# Reading the interface of a minibinder for a NifU family protein

The surface the binder covers, on a NifU family protein from a Cloacimonadota bacterium, is a patch of helices bordered by loops. All structures and outcomes here are computed predictions, and none comes from an experiment.

Target sequence, possibly one domain of the protein: MSISVYSEITPNPSTLKFVIDKTIVDEPLDVATIEDAKEKSPLAVELFAITDVSGVYLGKNFVTVAKNGGNQWAEYEDTIITCIKDFLSENKNAVKKGYTGAVSTEYTEVEKKIIKVIEEEIRPAVAMDGGDIIFKAYEDGIVYLQMLGACAGCPSSTATLKMGVEMRLKEVVPEIEEVVQV

Starting binder, 71 residues: GAEAEARRKRIAYLQEMYLHASAFLRFLNRFFGLIKMPSDENRAKYYMFRDKILAKQQSLVDQIEETIRNQ

Folding the sequences together gives this model.
Amino acid sequence: MSISVYSEITPNPSTLKFVIDKTIVDEPLDVATIEDAKEKSPLAVELFAITDVSGVYLGKNFVTVAKNGGNQWAEYEDTIITCIKDFLSENKNAVKKGYTGAVSTEYTEVEKKIIKVIEEEIRPAVAMDGGDIIFKAYEDGIVYLQMLGACAGCPSSTATLKMGVEMRLKEVVPEIEEVVQV
Amino acid sequence: GAEAEARRKRIAYLQEMYLHASAFLRFLNRFFGLIKMPSDENRAKYYMFRDKILAKQQSLVDQIEETIRNQ
Repeated sequence: MSISVYSEITPNPSTLKFVIDKTIVDEPLDVATIEDAKEKSPLAVELFAITDVSGVYLGKNFVTVAKNGGNQWAEYEDTIITCIKDFLSENKNAVKKGYTGAVSTEYTEVEKKIIKVIEEEIRPAVAMDGGDIIFKAYEDGIVYLQMLGACAGCPSSTATLKMGVEMRLKEVVPEIEEVVQV
Repeated sequence: GAEAEARRKRIAYLQEMYLHASAFLRFLNRFFGLIKMPSDENRAKYYMFRDKILAKQQSLVDQIEETIRNQ
């Protein structure tokens, strides 16, 4: 079976999104280090072996790779694409068997509204750019979010995303004072 | 020569940065489009970010043109 993988430019020059024509994970997974990769994702282990790779984000049908070197993405693209294609063509699981991050939590009605907007509007829009946002907490008018993939590590992208998310959430929950990243 | 190769690499780098700025502009527009009732303050912030991105793109174009002229 042939796997299609192609790259897409992100708003973050330190990241590139690799789009895949199949679902590779049930739930998105951030892999920040090689130590994380060894615990969570055999695919990420192989990606971290590539020069200058400093982060891996696994979306449902894409992988966003972060680099910490100054070389252009053109120097890495084919190697990364081949790595992903070869890994998936062997019918390997991108996420280590038995890993689960699911946690059942009861949310207040305000938190449910916040989570609904994040899940239905924000996350789909962010995924188009190779990023993700995770709701962490809501306390005293402050929404705490974790920004992942293309959304992480770039101050300009983070500031713009924070602004847009904050504005949209305040439309639904006017008592929100601020959105902060963690 | 070494100078010609360095020039080609610089142009390619500037072009890559332009593409990332273009992706950032689409990102900004997508997120601002989620706001159903933007305030005057929201609009001002949007235009501030947009103008910064556009200025960056123009600076990259100017640098590409300068690099080409200096051969």

On the target, a loop from Ile9 to Pro13 lies between Gln72 and Trp73 on one side and two helices on the other. One helix carries Ala125, Met128 and Asp129, and the other runs from Ser156 to Glu171. The binder lays its first helix across this surface, while its loop and second helix meet the target around Met163 and Met167.

Each trial makes mutations in the template, meaning the best binder so far, and is compared with it.

## Along the binder's first helix

Problem: Trial 1 enlarges two binder side chains with A23V/F49Y. How does the design fare?

Solution: The pair is disfavored by the calculation and is dropped. Val23 touches the target's Ile9, Thr10 and Pro11 just as alanine does, and Tyr49, on the second helix, stays against Met163. Farther away, the binder's Glu16 loses Gln72 and Trp73, including a backbone hydrogen bond. The added bulk may shift the binder, but neither mutation can be blamed individually.

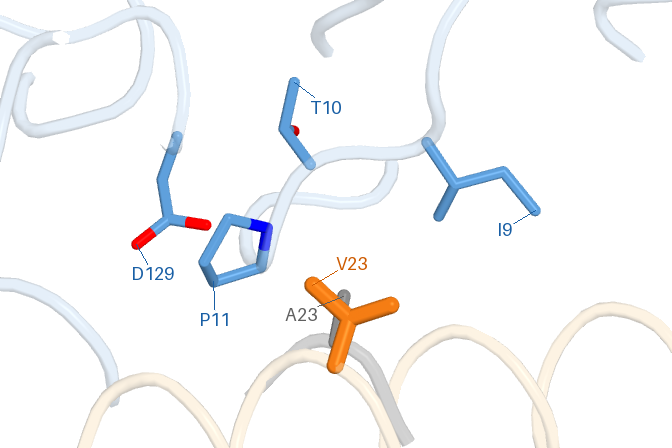
A23V beside the target's Ile9, Thr10, Pro11 and Asp129, with the old side chain gray, the new one orange and target residues blue. The close-ups each come from a single predicted structure, whose polar contacts are dashed; a bond that most other predictions lack is treated as absent in the text.

Problem: What happens when F27Q puts an amide in place of a ring midway along the first helix?

Solution: Predicted affinity increases, and F27Q enters the template. Phe27 lies against the target's Pro11, Asp129, Thr160 and Leu161. Glutamine gives up the last two but forms hydrogen bonds to Asp129 and Ser157. The likely lesson is that a partly polar site suits a side chain that can pair with its polar groups, which a phenyl ring merely covers.

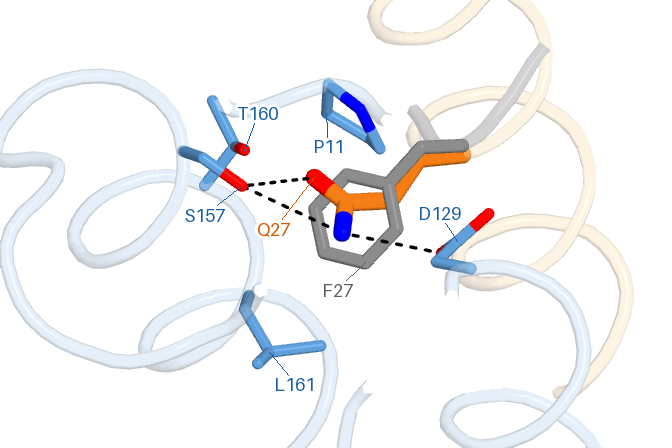
F27Q among the target's Pro11, Asp129, Ser157, Thr160 and Leu161.

Problem: F32Y adds a hydroxyl near the end of the same helix. Does it matter?

Solution: Predicted affinity is about the same, so Phe32 stays. Neither ring holds a steady contact with the target in this comparison, and the hydroxyl apparently finds no partner there.

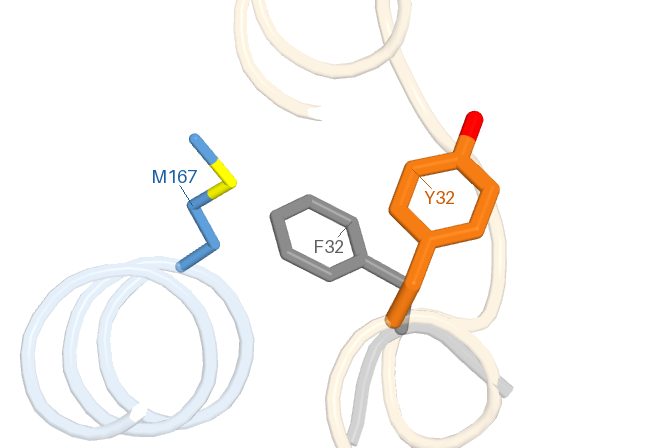
F32Y with the target's Met167.

Problem: How does the model respond to L19Q, which makes a greasy binder side chain polar?

Solution: The calculation has no real preference, and the template keeps Leu19. Both residues rest against the target's Ile9. Glutamine's methylene groups can probably supply the modest nonpolar contact made here.

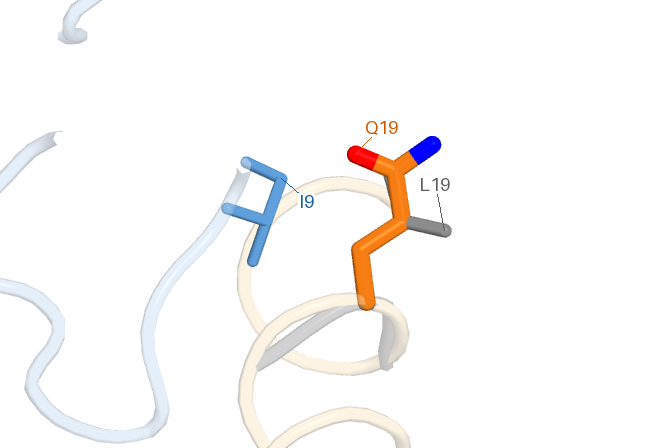
L19Q next to the target's Ile9.

## The second helix and the connecting loop

Problem: Trial 5 combines L19Q with the removal of a ring from the second helix, as L19Q/F49S. What follows?

Solution: By the model, the binder is about as likely to bind as before, and neither mutation is kept. Gln19 still meets the target's Ile9, whereas Ser49 loses phenylalanine's contacts with Thr160 and Met163. Since L19Q alone is neutral, the ring seems to contribute little.

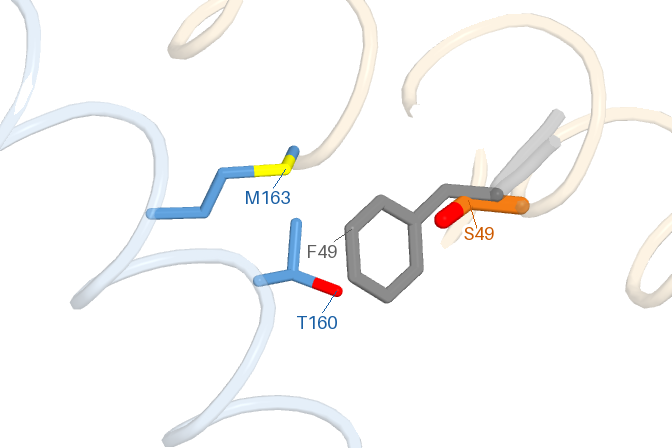
F49S with the target's Thr160 and Met163.

Problem: What is the effect of shrinking two second-helix residues with K45G/F49V?

Solution: Predicted binding hardly moves, leaving the template as it is. Gly45 loses lysine's contact with the target's Met167 and only grazes Met163, while Val49 keeps Met163 but not Thr160. On the first helix, Gln27 gains a hydrogen bond to Thr160 and Leu28 reaches Met163, although Phe24 and Glu16 lose contacts. These shifts may offset one another.

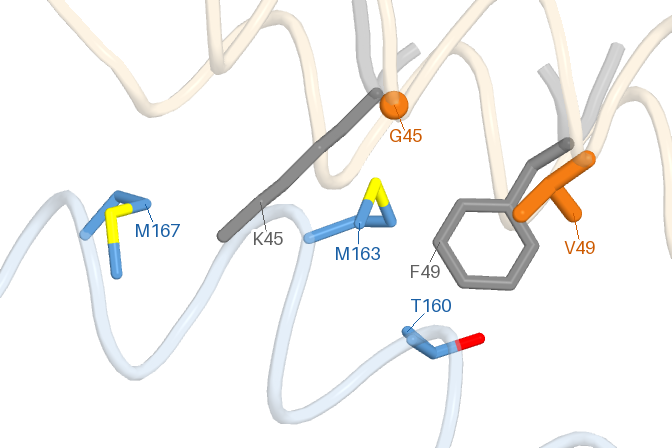
K45G/F49V near the target's Thr160, Met163 and Met167.

Problem: F49L exchanges the binder's ring for a branched hydrocarbon. Which does the calculation favor?

Solution: Neither has a clear advantage, so Phe49 remains. Leucine retains the target's Met163 and lets go of Thr160. Taken with the serine and valine trials, this suggests that position 49 does not need an aromatic residue.

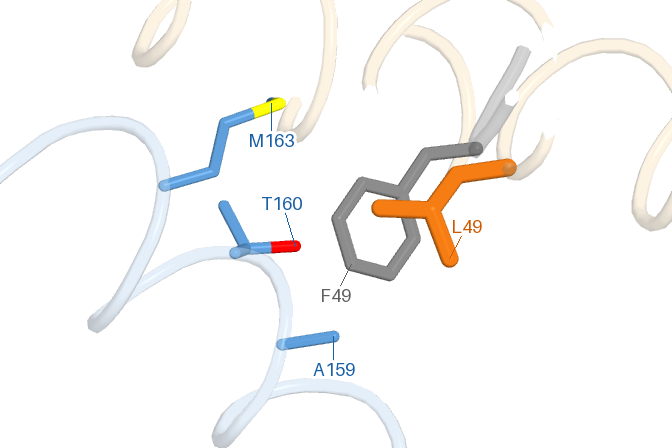
F49L beside the target's Ala159, Thr160 and Met163.

Problem: The binder's loop holds Lys36 close to the target's Arg168, which is also positive. What does K36Q do?

Solution: Predicted affinity is essentially unchanged, and the mutation is set aside. Glutamine removes the pairing of like charges while preserving the contact with Arg168 and the backbone hydrogen bond to Glu171. The repulsion may be weak because water screens it, and a backbone bond does not require a particular side chain.

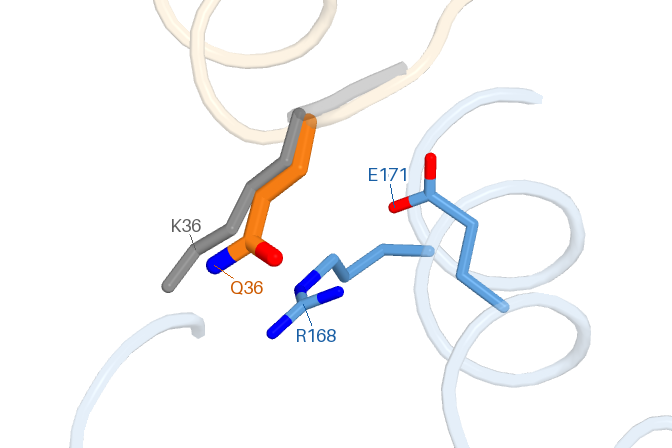
K36Q with the target's Arg168 and Glu171.

## From the target's Pro13 loop to its helices

Problem: How does the binder fare with H20M/R30Q, which alters two separate parts of its first helix?

Solution: Predicted affinity decreases sharply, and the pair is discarded. In the template, His20 sits against the target's Ile9 and Pro13 and hydrogen-bonds to the backbone of Thr10. Arg30 lies along Ala125 and Met128 and forms a salt bridge with Asp129. The mutant cannot be placed reliably on the target, so its contacts are unknown. Losing both polar anchors is a plausible cause, though their shares cannot be separated.

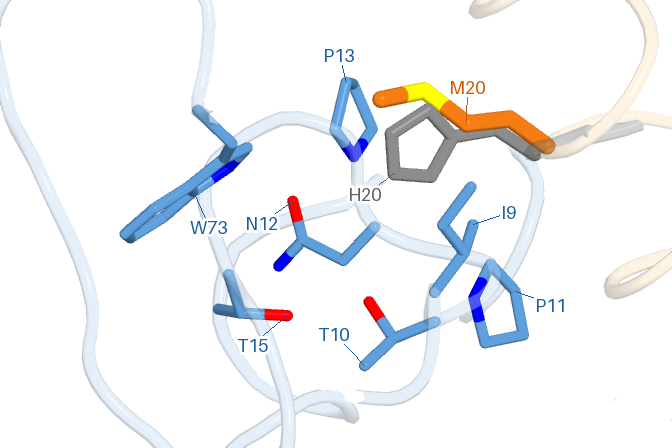
H20M by the target's Ile9 to Pro13, Thr15 and Trp73.

Problem: Trial 10 makes H20L/L34M in the same helix. What is the outcome?

Solution: The calculation strongly disfavors this pair, and the template stands. Leu20 keeps the target's Pro13 but loses Ile9 and the hydrogen bond to Thr10, and the binder's Glu16, Met17 and Ala23 also shed contacts. Met34 settles against Glu121 and Ile122, which leucine only brushes. Both steep declines involve replacing His20, pointing to its importance, although it is never changed alone.

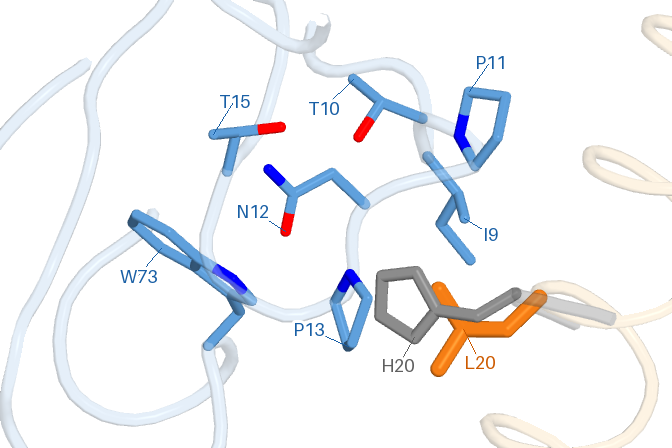
H20L by the target's Ile9 to Pro13, Thr15 and Trp73.

Problem: F31M places a flexible side chain where the binder faces both target helices. How does it compare?

Solution: The mutation is predicted to boost binding and joins F27Q in the template. Phe31 touches the target's Ala125, Val126 and Leu161. Methionine keeps Leu161 and trades the others for Gly164, while the binder's Gln27 now also reaches Leu161. A bendable nonpolar chain may fit this hydrophobic recess better than a rigid ring does.

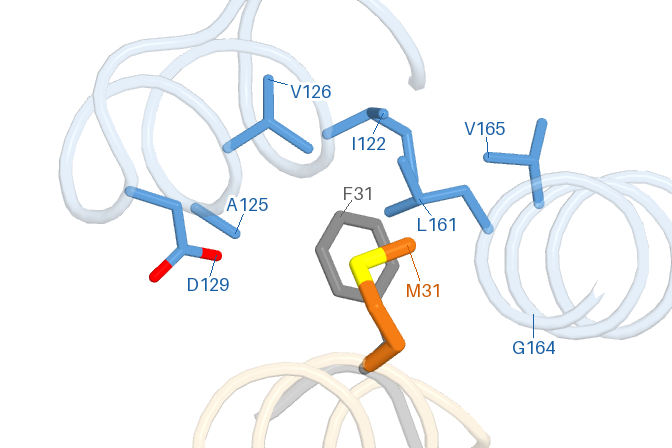
F31M among the target's Ile122, Ala125, Val126, Leu161 and Gly164.

Problem: What does reversing a binder charge with R30D do?

Solution: It is predicted to diminish binding, so Arg30 is retained. Aspartate makes no lasting contact with the target, forfeiting Ala125, Met128 and the salt bridge to Asp129. It is probably both too short for this surface and unsuited to an acidic neighbor.

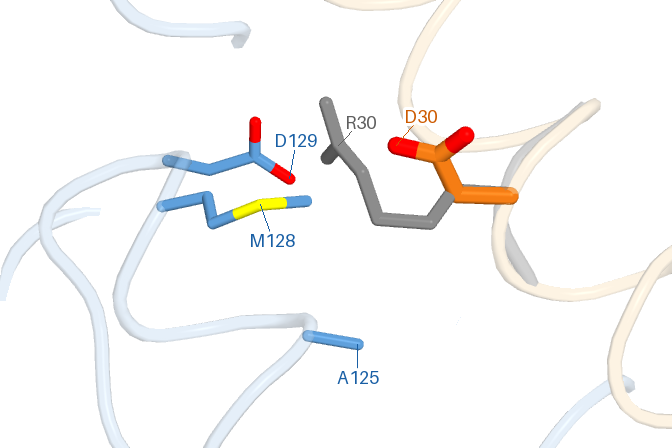
R30D with the target's Ala125, Met128 and Asp129.

Problem: I35V trims one carbon from the binder's loop. Does the prediction shift?

Solution: Predicted affinity holds about level, and the template keeps Ile35 at this step. Valine touches the target's Met167 as isoleucine does, and the binder's Phe32 now meets Met167 too. Either branched side chain seems sufficient.

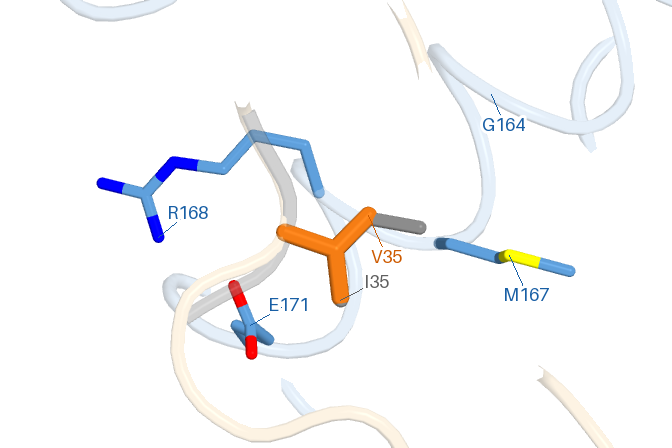
I35V near the target's Gly164, Met167, Arg168 and Glu171.

## The rim and center of the interface

Problem: Early in the binder's first helix, K9R swaps one positive residue for another. What results?

Solution: The model finds binding about equally likely, and Lys9 stays. Lysine only skims the target's Gln72, whereas the arginine variant makes a backbone hydrogen bond with it. An extra bond at the rim may be worth little because water competes for the same groups.

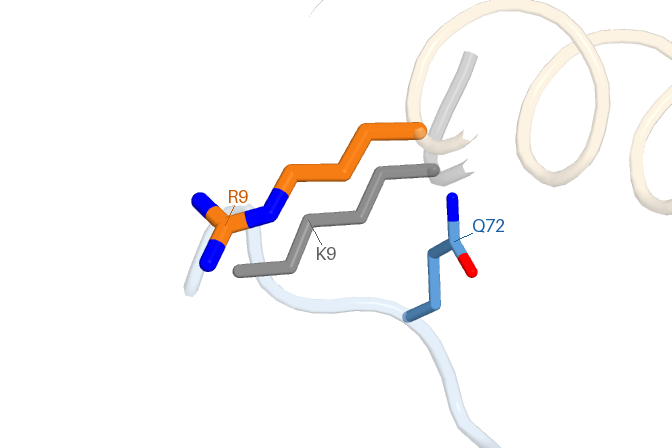
K9R beside the target's Gln72.

Problem: How does an aromatic side chain fare at binder position 30, with R30Y?

Solution: This binder is less likely to bind, by the model, and is not carried forward. Tyrosine touches the target's Met128 but loses Ala125 and the salt bridge to Asp129. Together with R30D, this suggests that size alone is not enough and that arginine's combination of reach and positive charge matters.

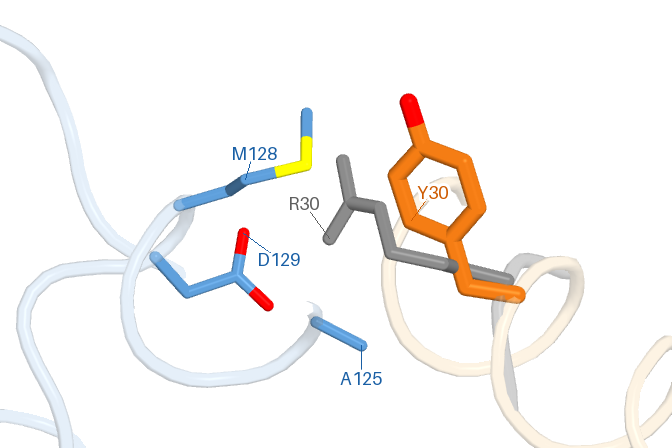
R30Y with the target's Ala125, Met128 and Asp129.

Problem: F24M replaces a ring at the center of the binder's contact face. What does the calculation say?

Solution: It predicts little change in affinity, so the template is unaltered. Methionine keeps phenylalanine's contacts with the target's Pro11, Ser156 and Ser157 but loses Thr160. The ring appears dispensable, yet a second nonpolar residue brings no advantage in these fairly polar surroundings.

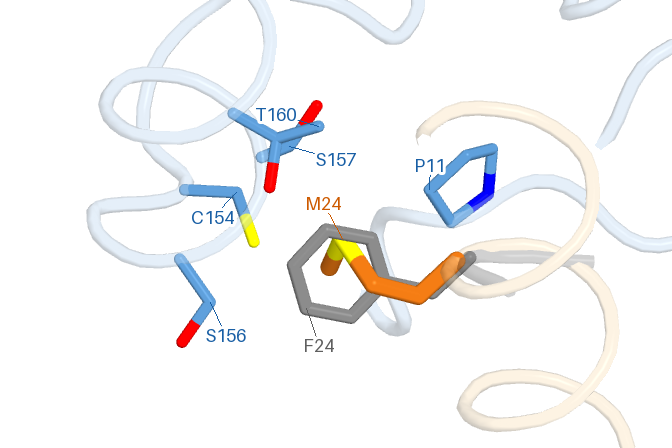
F24M among the target's Pro11, Cys154, Ser156, Ser157 and Thr160.

Problem: Trial 17 pairs an amide in the binder's first helix with the loop trim, as F24Q/I35V. How does it fare?

Solution: The pair is favored by the calculation, and both mutations enter the template. Gln24 gives up the target's Ser156, Ser157 and Thr160, but stays against Pro11 and hydrogen-bonds to its backbone. The binder's Gln27 gains contact with Ser157 and Thr160 while losing its hydrogen bond to Asp129. Val35 still touches Met167. Because I35V alone is neutral, F24Q and its new bond probably account for the gain, though the mutations could act together.

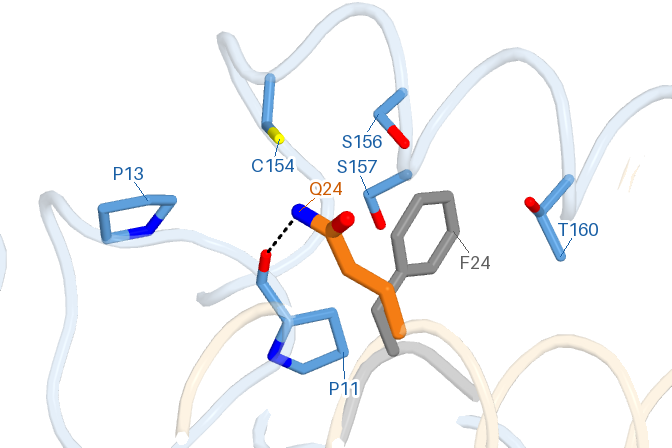
F24Q among the target's Pro11, Pro13, Cys154, Ser156, Ser157 and Thr160.

## What this target wants from a binder

The best design overall carries F24Q/F27Q/F31M/I35V. Its predicted affinity is far higher than that of the starting binder, and its interface is modelled with confidence.

Final binder sequence: GAEAEARRKRIAYLQEMYLHASAQLRQLNRMFGLVKMPSDENRAKYYMFRDKILAKQQSLVDQIEETIRNQ

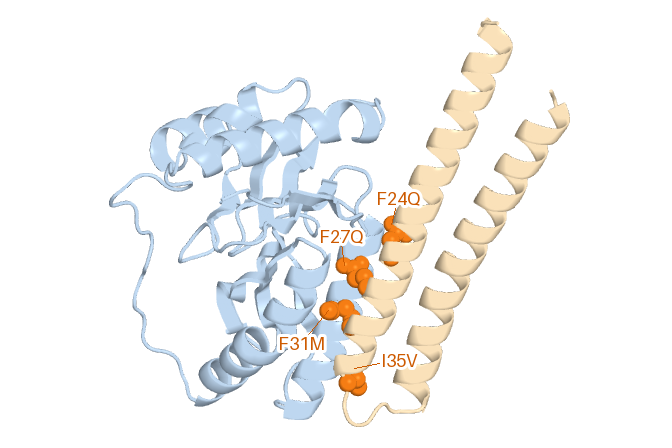
The whole final complex, with the target pale blue, the binder pale orange and side chains that differ from the start as orange spheres.

The predictions favor a binder whose first helix offers well-placed polar groups: His20 for the target's Thr10 backbone, Gln24 for the Pro11 backbone, Gln27 for Ser157, and Arg30 for Asp129. At binder position 31 they favor flexible, nonpolar methionine against the target's Leu161 and Gly164. Three of the starting phenylalanines are replaced along the way, so a large hydrophobic ring is not automatically the best filler.

The binder's loop adds a branched side chain at position 35 against the target's Met167, and backbone hydrogen bonds to Glu171. Binder positions 9, 19, 32, 36, 45 and 49 tolerate some substitution with little predicted effect.

The calculations argue against aspartate or tyrosine in place of Arg30, and against adding bulk with the A23V/F49Y pair. Nonpolar replacements for His20 are also best avoided, since both designs containing one show the steepest drops in predicted binding, although each carries a second mutation.